The target was the head decoration protein from the Rhizobium/Agrobacterium group.

Target sequence: MAIEFVQRPVDEGFLISESNGYQSRDTITLKSGRAYDAGSVLIAELHGDDEATGLYVLATKALVLASPEAGLVVLARFKDATAASQPAAAIVYGAEVKDTELVVGAATTVADVAAGLAINRIKIVQAL

Starting binder sequence: DDEEEDEDDEELIEVLKDLNSEINRAEYQRKQNSDGEYAEDFDAELQELKNDAKIVMKLLKRR

Co-folded model of the target and the binder:
């Protein structure tokens, strides 16, 4: 069984492998108000009564602690959602990703998001 | 005052301290750099930091 790395310095640079035979990608909607880098770890935004808004935001430790059962996804390519929400391709299942290429929110480490990524079978691999 | 889970509270308090430090630093840096070129980026970051701090404070209170 041969596994080919598709590693690029910009888009999808975090991606070590996607499992062949699975749909690892889907389209999500990014919440407006900022640009998102490739490799951004994303979490579904919830209202105060656990109702999904339909939008994803950058994952932070605070958001993960507030929703520990939320499955996290990883933005495949840069997307500028500053002016409006944007559809974007994300890795949503069955992949291996580089810890050093992931982007997380303030006061957050890659370890803080590892369990949420694992819910979606996204394994973090230590690049160093 | 309710008894909280000991180790989770300590982690939440540390996260809140980190967030408050980041907020204070970002606000200070914004004041020092009044040219405006990056002011909108600081505003978005400050809003995100403040929202997260509110979430952590809510978790500590366990509403």
């Amino acid at each position: 069984m041969a596994i080919e790395f598709v590693q690029r310095p910009v888009d999808e640079g975090f991606l070590i492998s996607e499992s062949n035979g699975y749909q690892s990608r889907d389209t999500i909607t990014l919440k407006s108000g900022r640009a998102y880098d490739a490799g951004s770890v994303l979490i579904a935004e919830l209202h105060g009564d656990d109702e999904a808004t339909g939008l994803y935001v950058l994952a932070t430790k605070a958001l993960v602690l507030a929703s520990p059962e939320a499955g996290l996804v990883v933005l495949a390519r840069f997307k500028d959602a500053t002016a409006a929400s944007q559809p974007a391709a994300a890795i949503v299942y069955g992949a291996e990703v580089k810890d050093t290429e992931l982007v997380v929110g303030a006061a957050t480490t890659v370890a803080d998001v590892a369990a949420g990524l694992a819910i979606n079978r996204i394994k973090i691999v230590q690049a160093l | 005052d309710d008894e909280e889970e000991d180790e989770d509270d300590e982690e939440l308090i540390e996260v809140l301290k980190d967030l408050n430090s980041e907020i204070n630093r970002a606000e200070y840096q914004r004041k020092q750099n009044s040219d405006g070129e990056y002011a909108e980026d600081f505003d978005a970051e400050l809003q995100e930091l403040k929202n997260d701090a509110k979430i952590v404070m809510k978790l500590l209170k366990r509403r």

The structures and the effects on binding given here are all computed, presumably reasonable guesses from a structure prediction model, and none was measured.

### p.Asp52Asn with p.Leu59Val

Both mutations fell in the binder's second helix. In the starting design, which was the first working design, Asp52 hydrogen-bonded to the target's Thr60 and packed against Thr60 and Ala62. Leu59 lay against the target's Leu65 and Ala66. It seems that the double variant would bind the target less strongly than the working design, which was therefore retained. Neither new residue was placed reliably by the model, so no replacement contacts can be described. Asn52 gave up a negative charge and Val59 was smaller than leucine; either loss may have contributed, and the pair does not separate them.

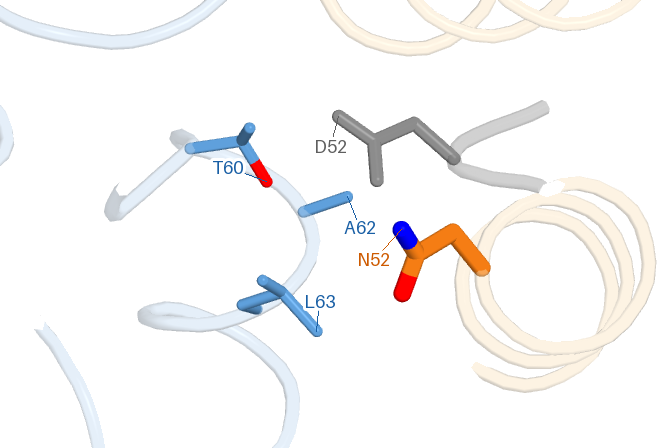
Close-up of p.Asp52Asn, with the old side chain in gray, the new one in orange and the target's Thr60, Ala62 and Leu63 in blue. Only one of the repeated predictions is pictured each time, with dashes for its possible hydrogen bonds; the discussion ignores those that don't recur across predictions.

### p.Leu19Phe with p.Asp52Glu

Leu19, in the binder's first helix, packed against the target's Ala107. Asp52 again supplied the hydrogen bond to Thr60 and the packing on Thr60 and Ala62. Predicted affinity annotation (p.Leu19Phe with p.Asp52Glu): decline from the working design, which stayed unchanged. The model offered no dependable position for Phe19 or Glu52. Both side chains were larger than those they replaced, and one or both may have fitted poorly in the space available. Glu52 kept the negative charge, so charge alone did not secure the result.

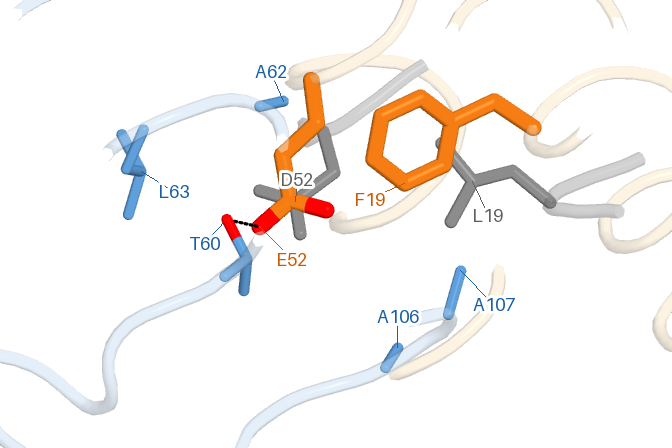
Close-up of p.Asp52Glu and p.Leu19Phe beside the target's Thr60, Ala62, Leu63, Ala106 and Ala107.

### p.Val15Leu

Val15 sat in the binder's first helix and packed against the target's Lys61. The p.Val15Leu mutation was predicted to leave the hold of the binder on the target tighter than in the working design, and the variant became the new working design. Leu15 kept the packing on Lys61 and added Ala62. The likely reason is that the larger nonpolar side chain covered more of the target's surface.

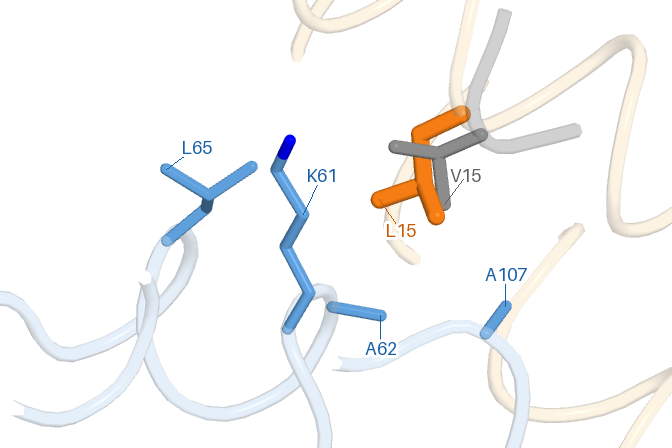
Close-up of p.Val15Leu beside the target's Lys61, Ala62, Leu65 and Ala107.

### p.Leu19Met

Leu19 was mutated alone this time. In the current model it made only slight contact with the target's Ala107. It was through p.Leu19Met that the binder was modified, and its predicted affinity for the target fell. The working design kept Leu19. Met19 had no reliable modelled position. Methionine is also nonpolar and similar in size, so the loss probably reflects the shape of the side chain more than its polarity, although the contacts do not settle the point.

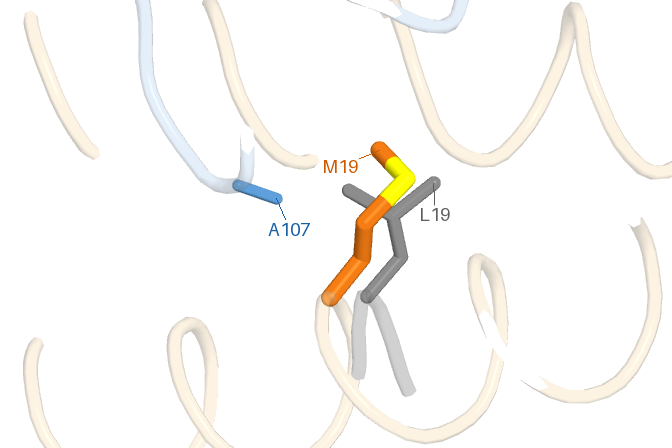
Close-up of p.Leu19Met beside the target's Ala107.

### p.Leu15Ile with p.Glu48Asp

Leu15 packed against the target's Lys61 and Ala62. Glu48, in the binder's second helix, formed a salt bridge with the target's Arg34. The likely effect of the two mutations together was that binding would get much weaker, and the working design was left as it was. Neither Ile15 nor Asp48 was placed with confidence. Asp48 retained the negative charge but was shorter, which may have put Arg34 out of reach. Ile15 may equally have been at fault, and this variant cannot apportion the loss.

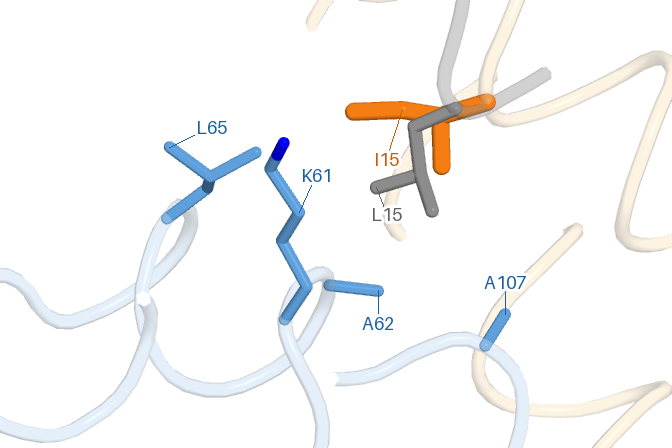
Close-up of p.Leu15Ile beside the target's Lys61, Ala62, Leu65 and Ala107.

### p.Asp18Glu with p.Leu19Met

These neighbors in the binder's first helix each made marginal contact with the target's Ala107. It seems that the double variant would bind the target far less strongly than the working design, which was not replaced. The model gave no trustworthy position for either new residue. p.Leu19Met had already been predicted to weaken binding in this same background, though by less. The further loss therefore suggests that the larger Glu18 did harm of its own, at least beside Met19.

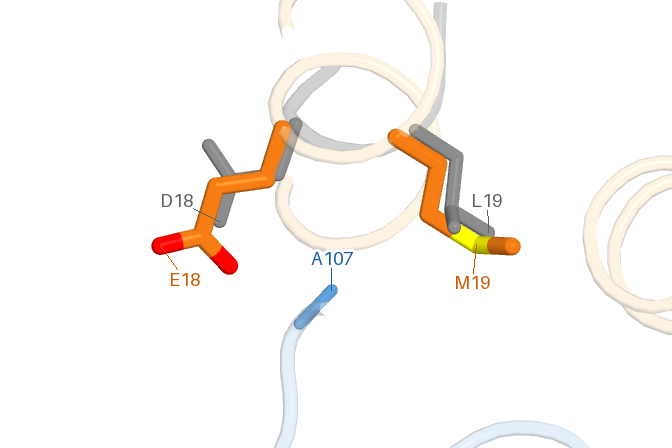
Close-up of p.Leu19Met and p.Asp18Glu beside the target's Ala107.

### p.Asn51Arg with p.Arg62Lys

Asn51 and Arg62 both lay in the binder's second helix, and neither had a steady contact with the target. Predicted affinity annotation (p.Asn51Arg with p.Arg62Lys): improvement over the working design, so both mutations were carried forward. Arg51 now packed against the target's Leu63, while Lys62 still touched nothing steadily. Elsewhere, the binder's Val56 lost its packing on Ala62. The longer side chain at position 51 probably helped by reaching Leu63, but the two mutations were not tested apart.

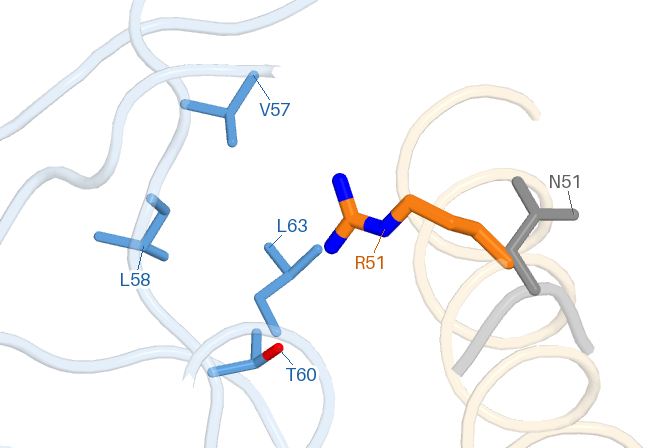
Close-up of p.Asn51Arg beside the target's Val57, Leu58, Thr60 and Leu63.

### p.Asp1Ser with p.Glu40His and p.Ala44Val

Asp1 was in the loop at the start of the binder, and Glu40 and Ala44 were in its second helix. Only Ala44 came near the target, with a slight contact to Gly33. The three mutations were predicted to leave the hold of the binder on the target tighter than before, and the variant became the working design. His40 now lightly touched Gly33, as did Val44, while Ser1 remained without steady contact. The added bulk near Gly33 may have helped, but these contacts were slight and no single mutation can be credited.

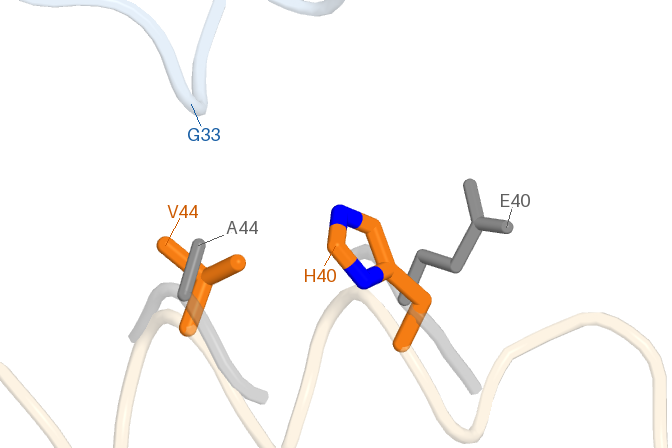
Close-up of p.Ala44Val and p.Glu40His beside the target's Gly33.

### p.Asp18Ser with p.Asp52Phe

Asp18 had marginal contact with the target's Ala107, and Asp52 made the hydrogen bond to Thr60 and packed on Thr60 and Ala62. It was through p.Asp18Ser and p.Asp52Phe that the binder was modified, and its predicted affinity for the target fell sharply. The working design kept both aspartates. Neither replacement had a dependable modelled position. Phe52 could not have replaced the aspartate's polar interaction with Thr60, which is a probable part of the loss; the share due to Ser18 is unknown.

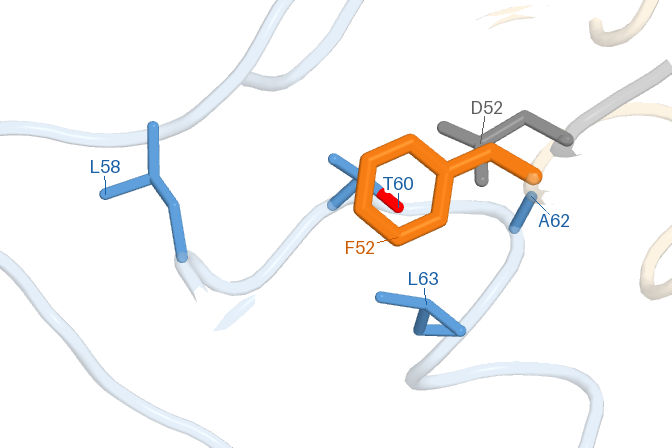
Close-up of p.Asp52Phe, the variant laid onto the earlier design's pose, beside the target's Leu58, Thr60, Ala62 and Leu63.

### p.Lys54Arg

Lys54, in the binder's second helix, had no steady contact with the target. The likely effect of p.Lys54Arg was that binding would get neither stronger nor weaker, and the mutation was not carried forward. Arg54 also lacked steady contact. With the positive charge kept and no interface contact at stake, little change was to be expected.

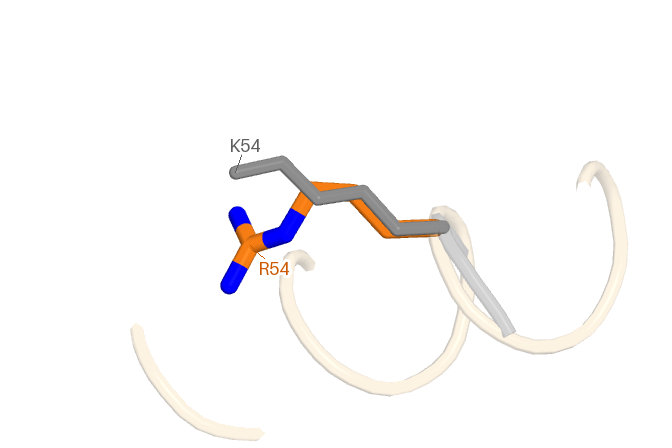
Close-up of p.Lys54Arg, with no target residue close enough to be drawn.

### p.Leu15Arg

Leu15 packed against the target's Lys61 and Ala62. It seems that the p.Leu15Arg variant would bind the target far less strongly than the working design, in which Leu15 remained. Arg15 was given no reliable placement. As the only mutation, it carried the whole predicted loss. A positive charge next to Lys61 would probably be repelled, and the nonpolar packing would suffer as well.

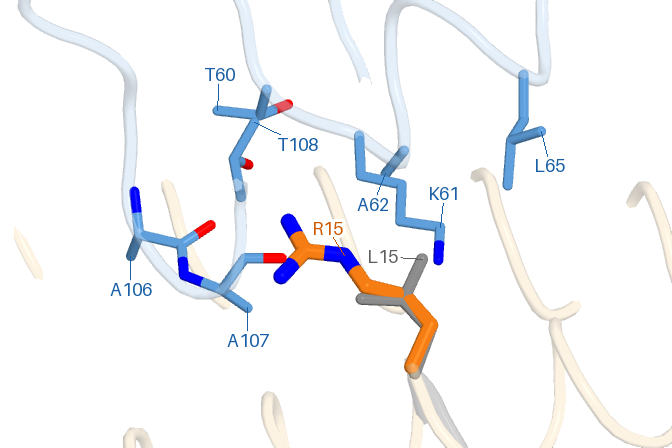
Close-up of p.Leu15Arg, the variant laid onto the earlier design's pose, beside the target's Thr60, Lys61, Ala62, Leu65, Ala106, Ala107 and Thr108.

### p.Tyr38Met

Tyr38 was in the binder's second helix and had no steady contact with the target. Predicted affinity annotation (p.Tyr38Met): improvement over the working design, and Met38 was carried forward. The new residue made no steady contact either. The gain belonged to this single mutation, but the interface contacts do not explain it.

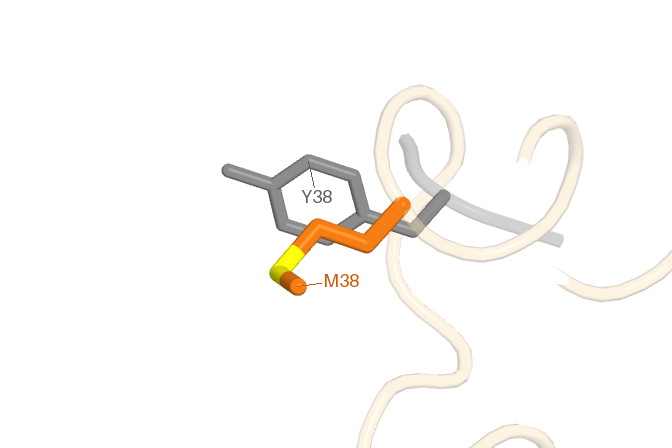
Close-up of p.Tyr38Met, with no target residue close enough to be drawn.

### p.Leu15Ala with p.Ile55Glu and p.Lys58Arg

Leu15 packed on the target's Lys61 and Ala62. In the second helix, Ile55 packed on Ala62 and Leu63, and Lys58 lightly touched the target's Gly48. The three mutations were predicted to leave the hold of the binder on the target much looser than in the working design, which did not change. None of the new residues was confidently placed. Ala15 removed nonpolar bulk and Glu55 put a charge where a nonpolar side chain had met Ala62 and Leu63. Both changes probably hurt, but their shares cannot be separated.

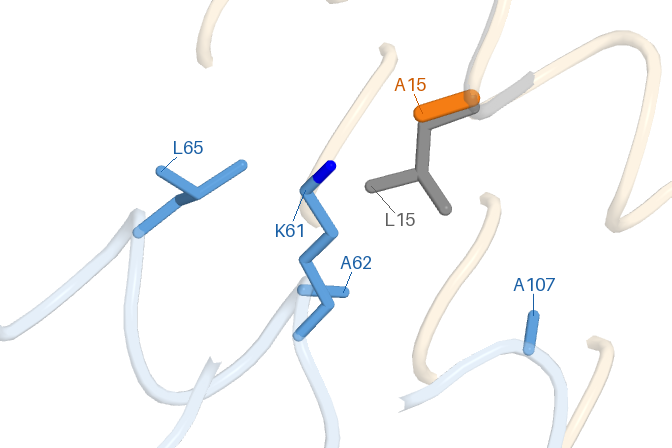
Close-up of p.Leu15Ala, the variant laid onto the earlier design's pose, beside the target's Lys61, Ala62, Leu65 and Ala107.

### p.Leu15Ile with p.Arg51Gln

Leu15 still packed on Lys61 and Ala62, and Arg51 packed on the target's Leu63. It was through p.Leu15Ile and p.Arg51Gln that the binder was modified, and its predicted affinity for the target dropped steeply. Leu15 and Arg51 stayed in the working design. Neither new side chain had a trustworthy position. Ile15 had now been present in two badly weakened variants, each time with a partner. Since isoleucine matches leucine in size and polarity, its different shape is a possible cause, but the shorter Gln51 may also have contributed.

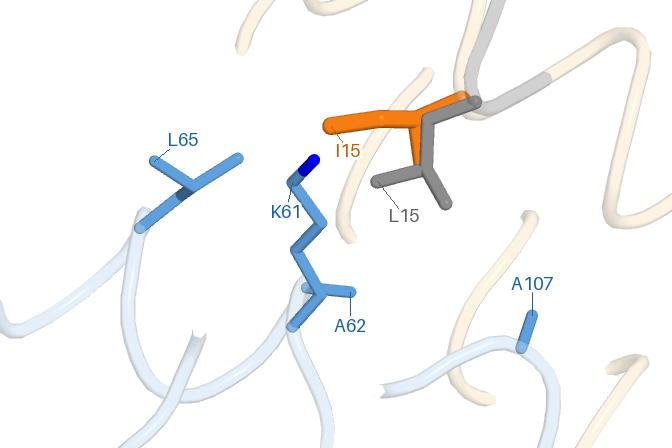
Close-up of p.Leu15Ile beside the target's Lys61, Ala62, Leu65 and Ala107.

### p.Glu3Ser with p.Asp8Phe

Glu3 and Asp8 lay in the binder's first helix, and neither had steady contact with the target. The likely effect of the two mutations together was that binding would get stronger, and the variant became the working design. Phe8 made a light contact with the target's Leu65, whereas Ser3 made none that was steady. A nonpolar aromatic ring suits Leu65 better than a charged aspartate does, which may account for part of the gain. The contribution of Ser3 was not isolated.

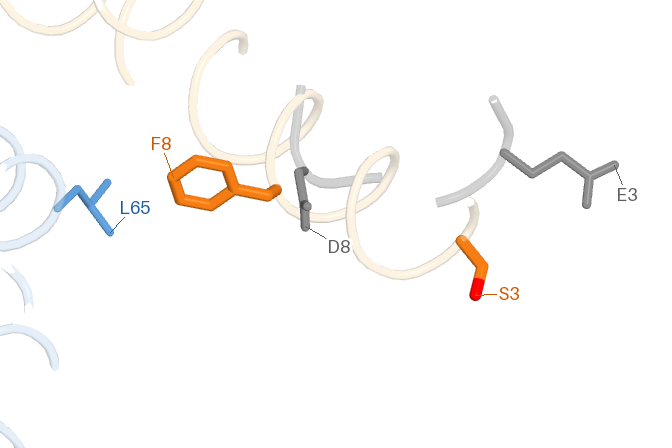
Close-up of p.Asp8Phe and p.Glu3Ser beside the target's Leu65.

### p.Glu22Ile with p.Arg63Gln

Glu22 was in the binder's first helix and Arg63 in the loop at its end. Neither had steady contact with the target. It seems that the double variant would bind the target far less strongly than the working design, which was kept. Neither Ile22 nor Gln63 was placed reliably. The earlier contacts offer no explanation for so large a loss, and the two mutations were not separated.

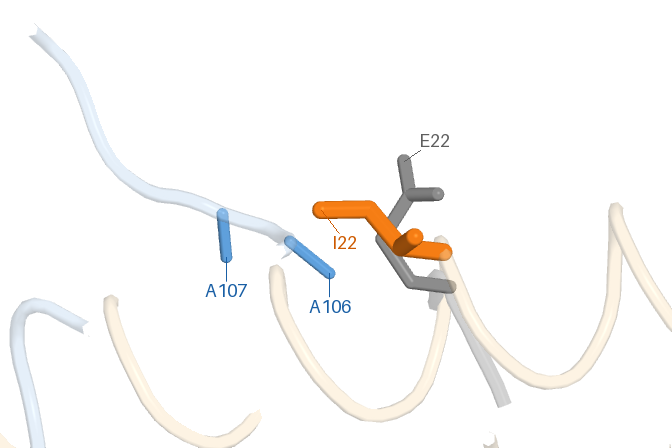
Close-up of p.Glu22Ile, the variant laid onto the earlier design's pose, beside the target's Ala106 and Ala107.

### p.Glu11Leu

Glu11, in the binder's first helix, packed on the target's Lys61 and formed a salt bridge with it. Predicted affinity annotation (p.Glu11Leu): no departure from the working design, which kept Glu11. Leu11 still packed on Lys61 and added packing on Leu65, but lost the salt bridge. The new nonpolar contact probably offset the lost charge pairing.

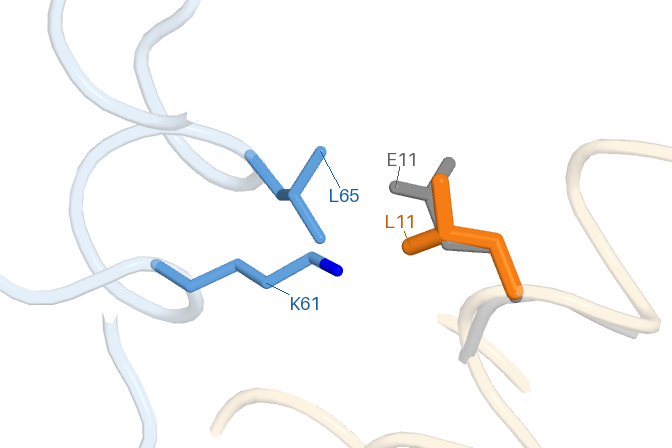
Close-up of p.Glu11Leu beside the target's Lys61 and Leu65.

### p.Glu22Ile with p.Val56Thr and p.Lys58Arg

Glu22 and Lys58 had no steady contact with the target, and Val56, in the second helix, only lightly touched Ala62. The three mutations were predicted to leave the hold of the binder on the target much looser than in the working design, which was unchanged. None of the three new residues had a dependable position. Ile22 was common to this variant and the earlier one with Gln63, which makes it a suspect but does not prove its effect. The contacts do not explain the loss.

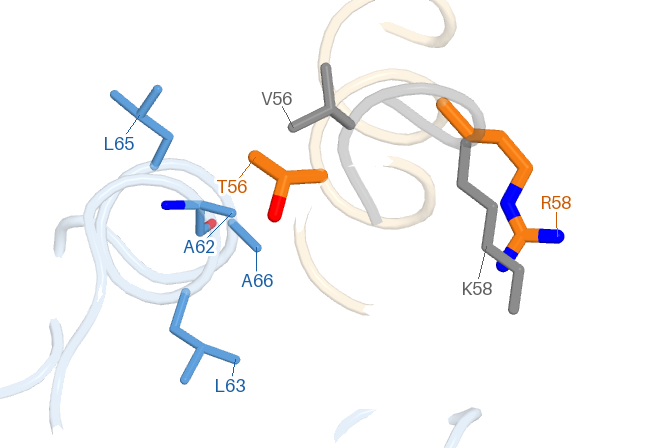
Close-up of p.Lys58Arg and p.Val56Thr, the variant laid onto the earlier design's pose, beside the target's Ala62, Leu63, Leu65 and Ala66.

### p.Val56Thr

Val56 was mutated alone, from its slight contact with the target's Ala62. It was through p.Val56Thr that the binder was modified, and its predicted affinity for the target held steady. The mutation was not carried forward. Thr56 touched Ala62 just as lightly, while the binder's Ile55 lost its packing on Leu63. The similar size of the two side chains probably explains the small effect. The result also makes Thr56 an unlikely sole cause of the large loss in the preceding triple variant.

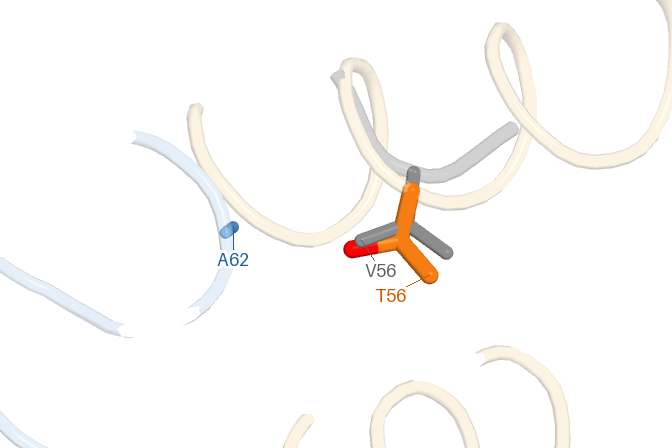
Close-up of p.Val56Thr beside the target's Ala62.

### Overall result

The best design overall was the variant that introduced p.Glu3Ser and p.Asp8Phe on top of the earlier accepted mutations. Its binding was predicted to be far stronger than that of the starting design.

Final binder sequence: SDSEEDEFDEELIELLKDLNSEINRAEYQRKQNSDGEMAHDFDVELQELKRDAKIVMKLLKKR

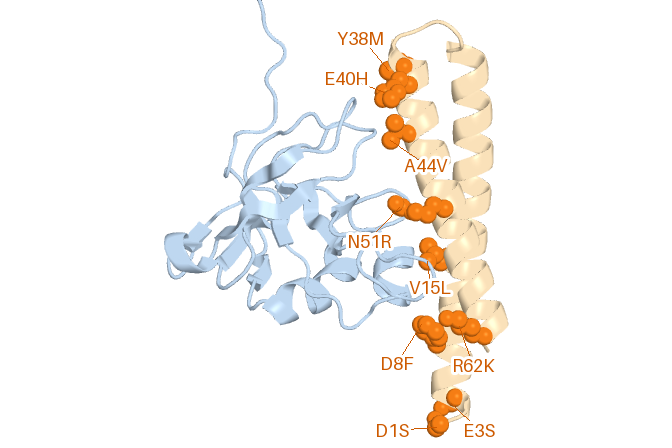
The whole final complex, with the target in pale blue, the binder in pale orange and the side chains that differ from the start as orange spheres.

### What this target wants from a binder

The predictions favor a two-helix binder that lays nonpolar side chains over the target's Ala62, Leu63, Leu65, Ala66, Ala106 and Ala107, with acidic residues placed to meet its Lys61, Arg34 and Thr60.

In the first helix, position 15 mattered most clearly. Leucine was favored over valine, and arginine alone was strongly disfavored; isoleucine and alanine appeared only in poor combinations. Leucine also suited position 19, where methionine alone was worse. Position 11 tolerated either glutamate, paired with Lys61, or leucine. Phenylalanine at position 8 is a reasonable choice near Leu65, although it was tested only with Ser3.

In the second helix, the predictions favor keeping Asp52 at Thr60: asparagine, glutamate and phenylalanine all accompanied losses, though never alone. Glu48 is best kept opposite Arg34, with the same reservation about its one replacement. Leu49, Ile55 and Leu59 supplied nonpolar packing and should probably stay nonpolar; Leu49 was never varied. Arg51 looked useful against Leu63, and position 56 accepted valine or threonine.

What to avoid is positive charge at position 15 and, more tentatively, negative charge at position 55 and isoleucine at position 22. Residues away from the interface also deserve attention, since Met38 was predicted to help without any steady contact to the target.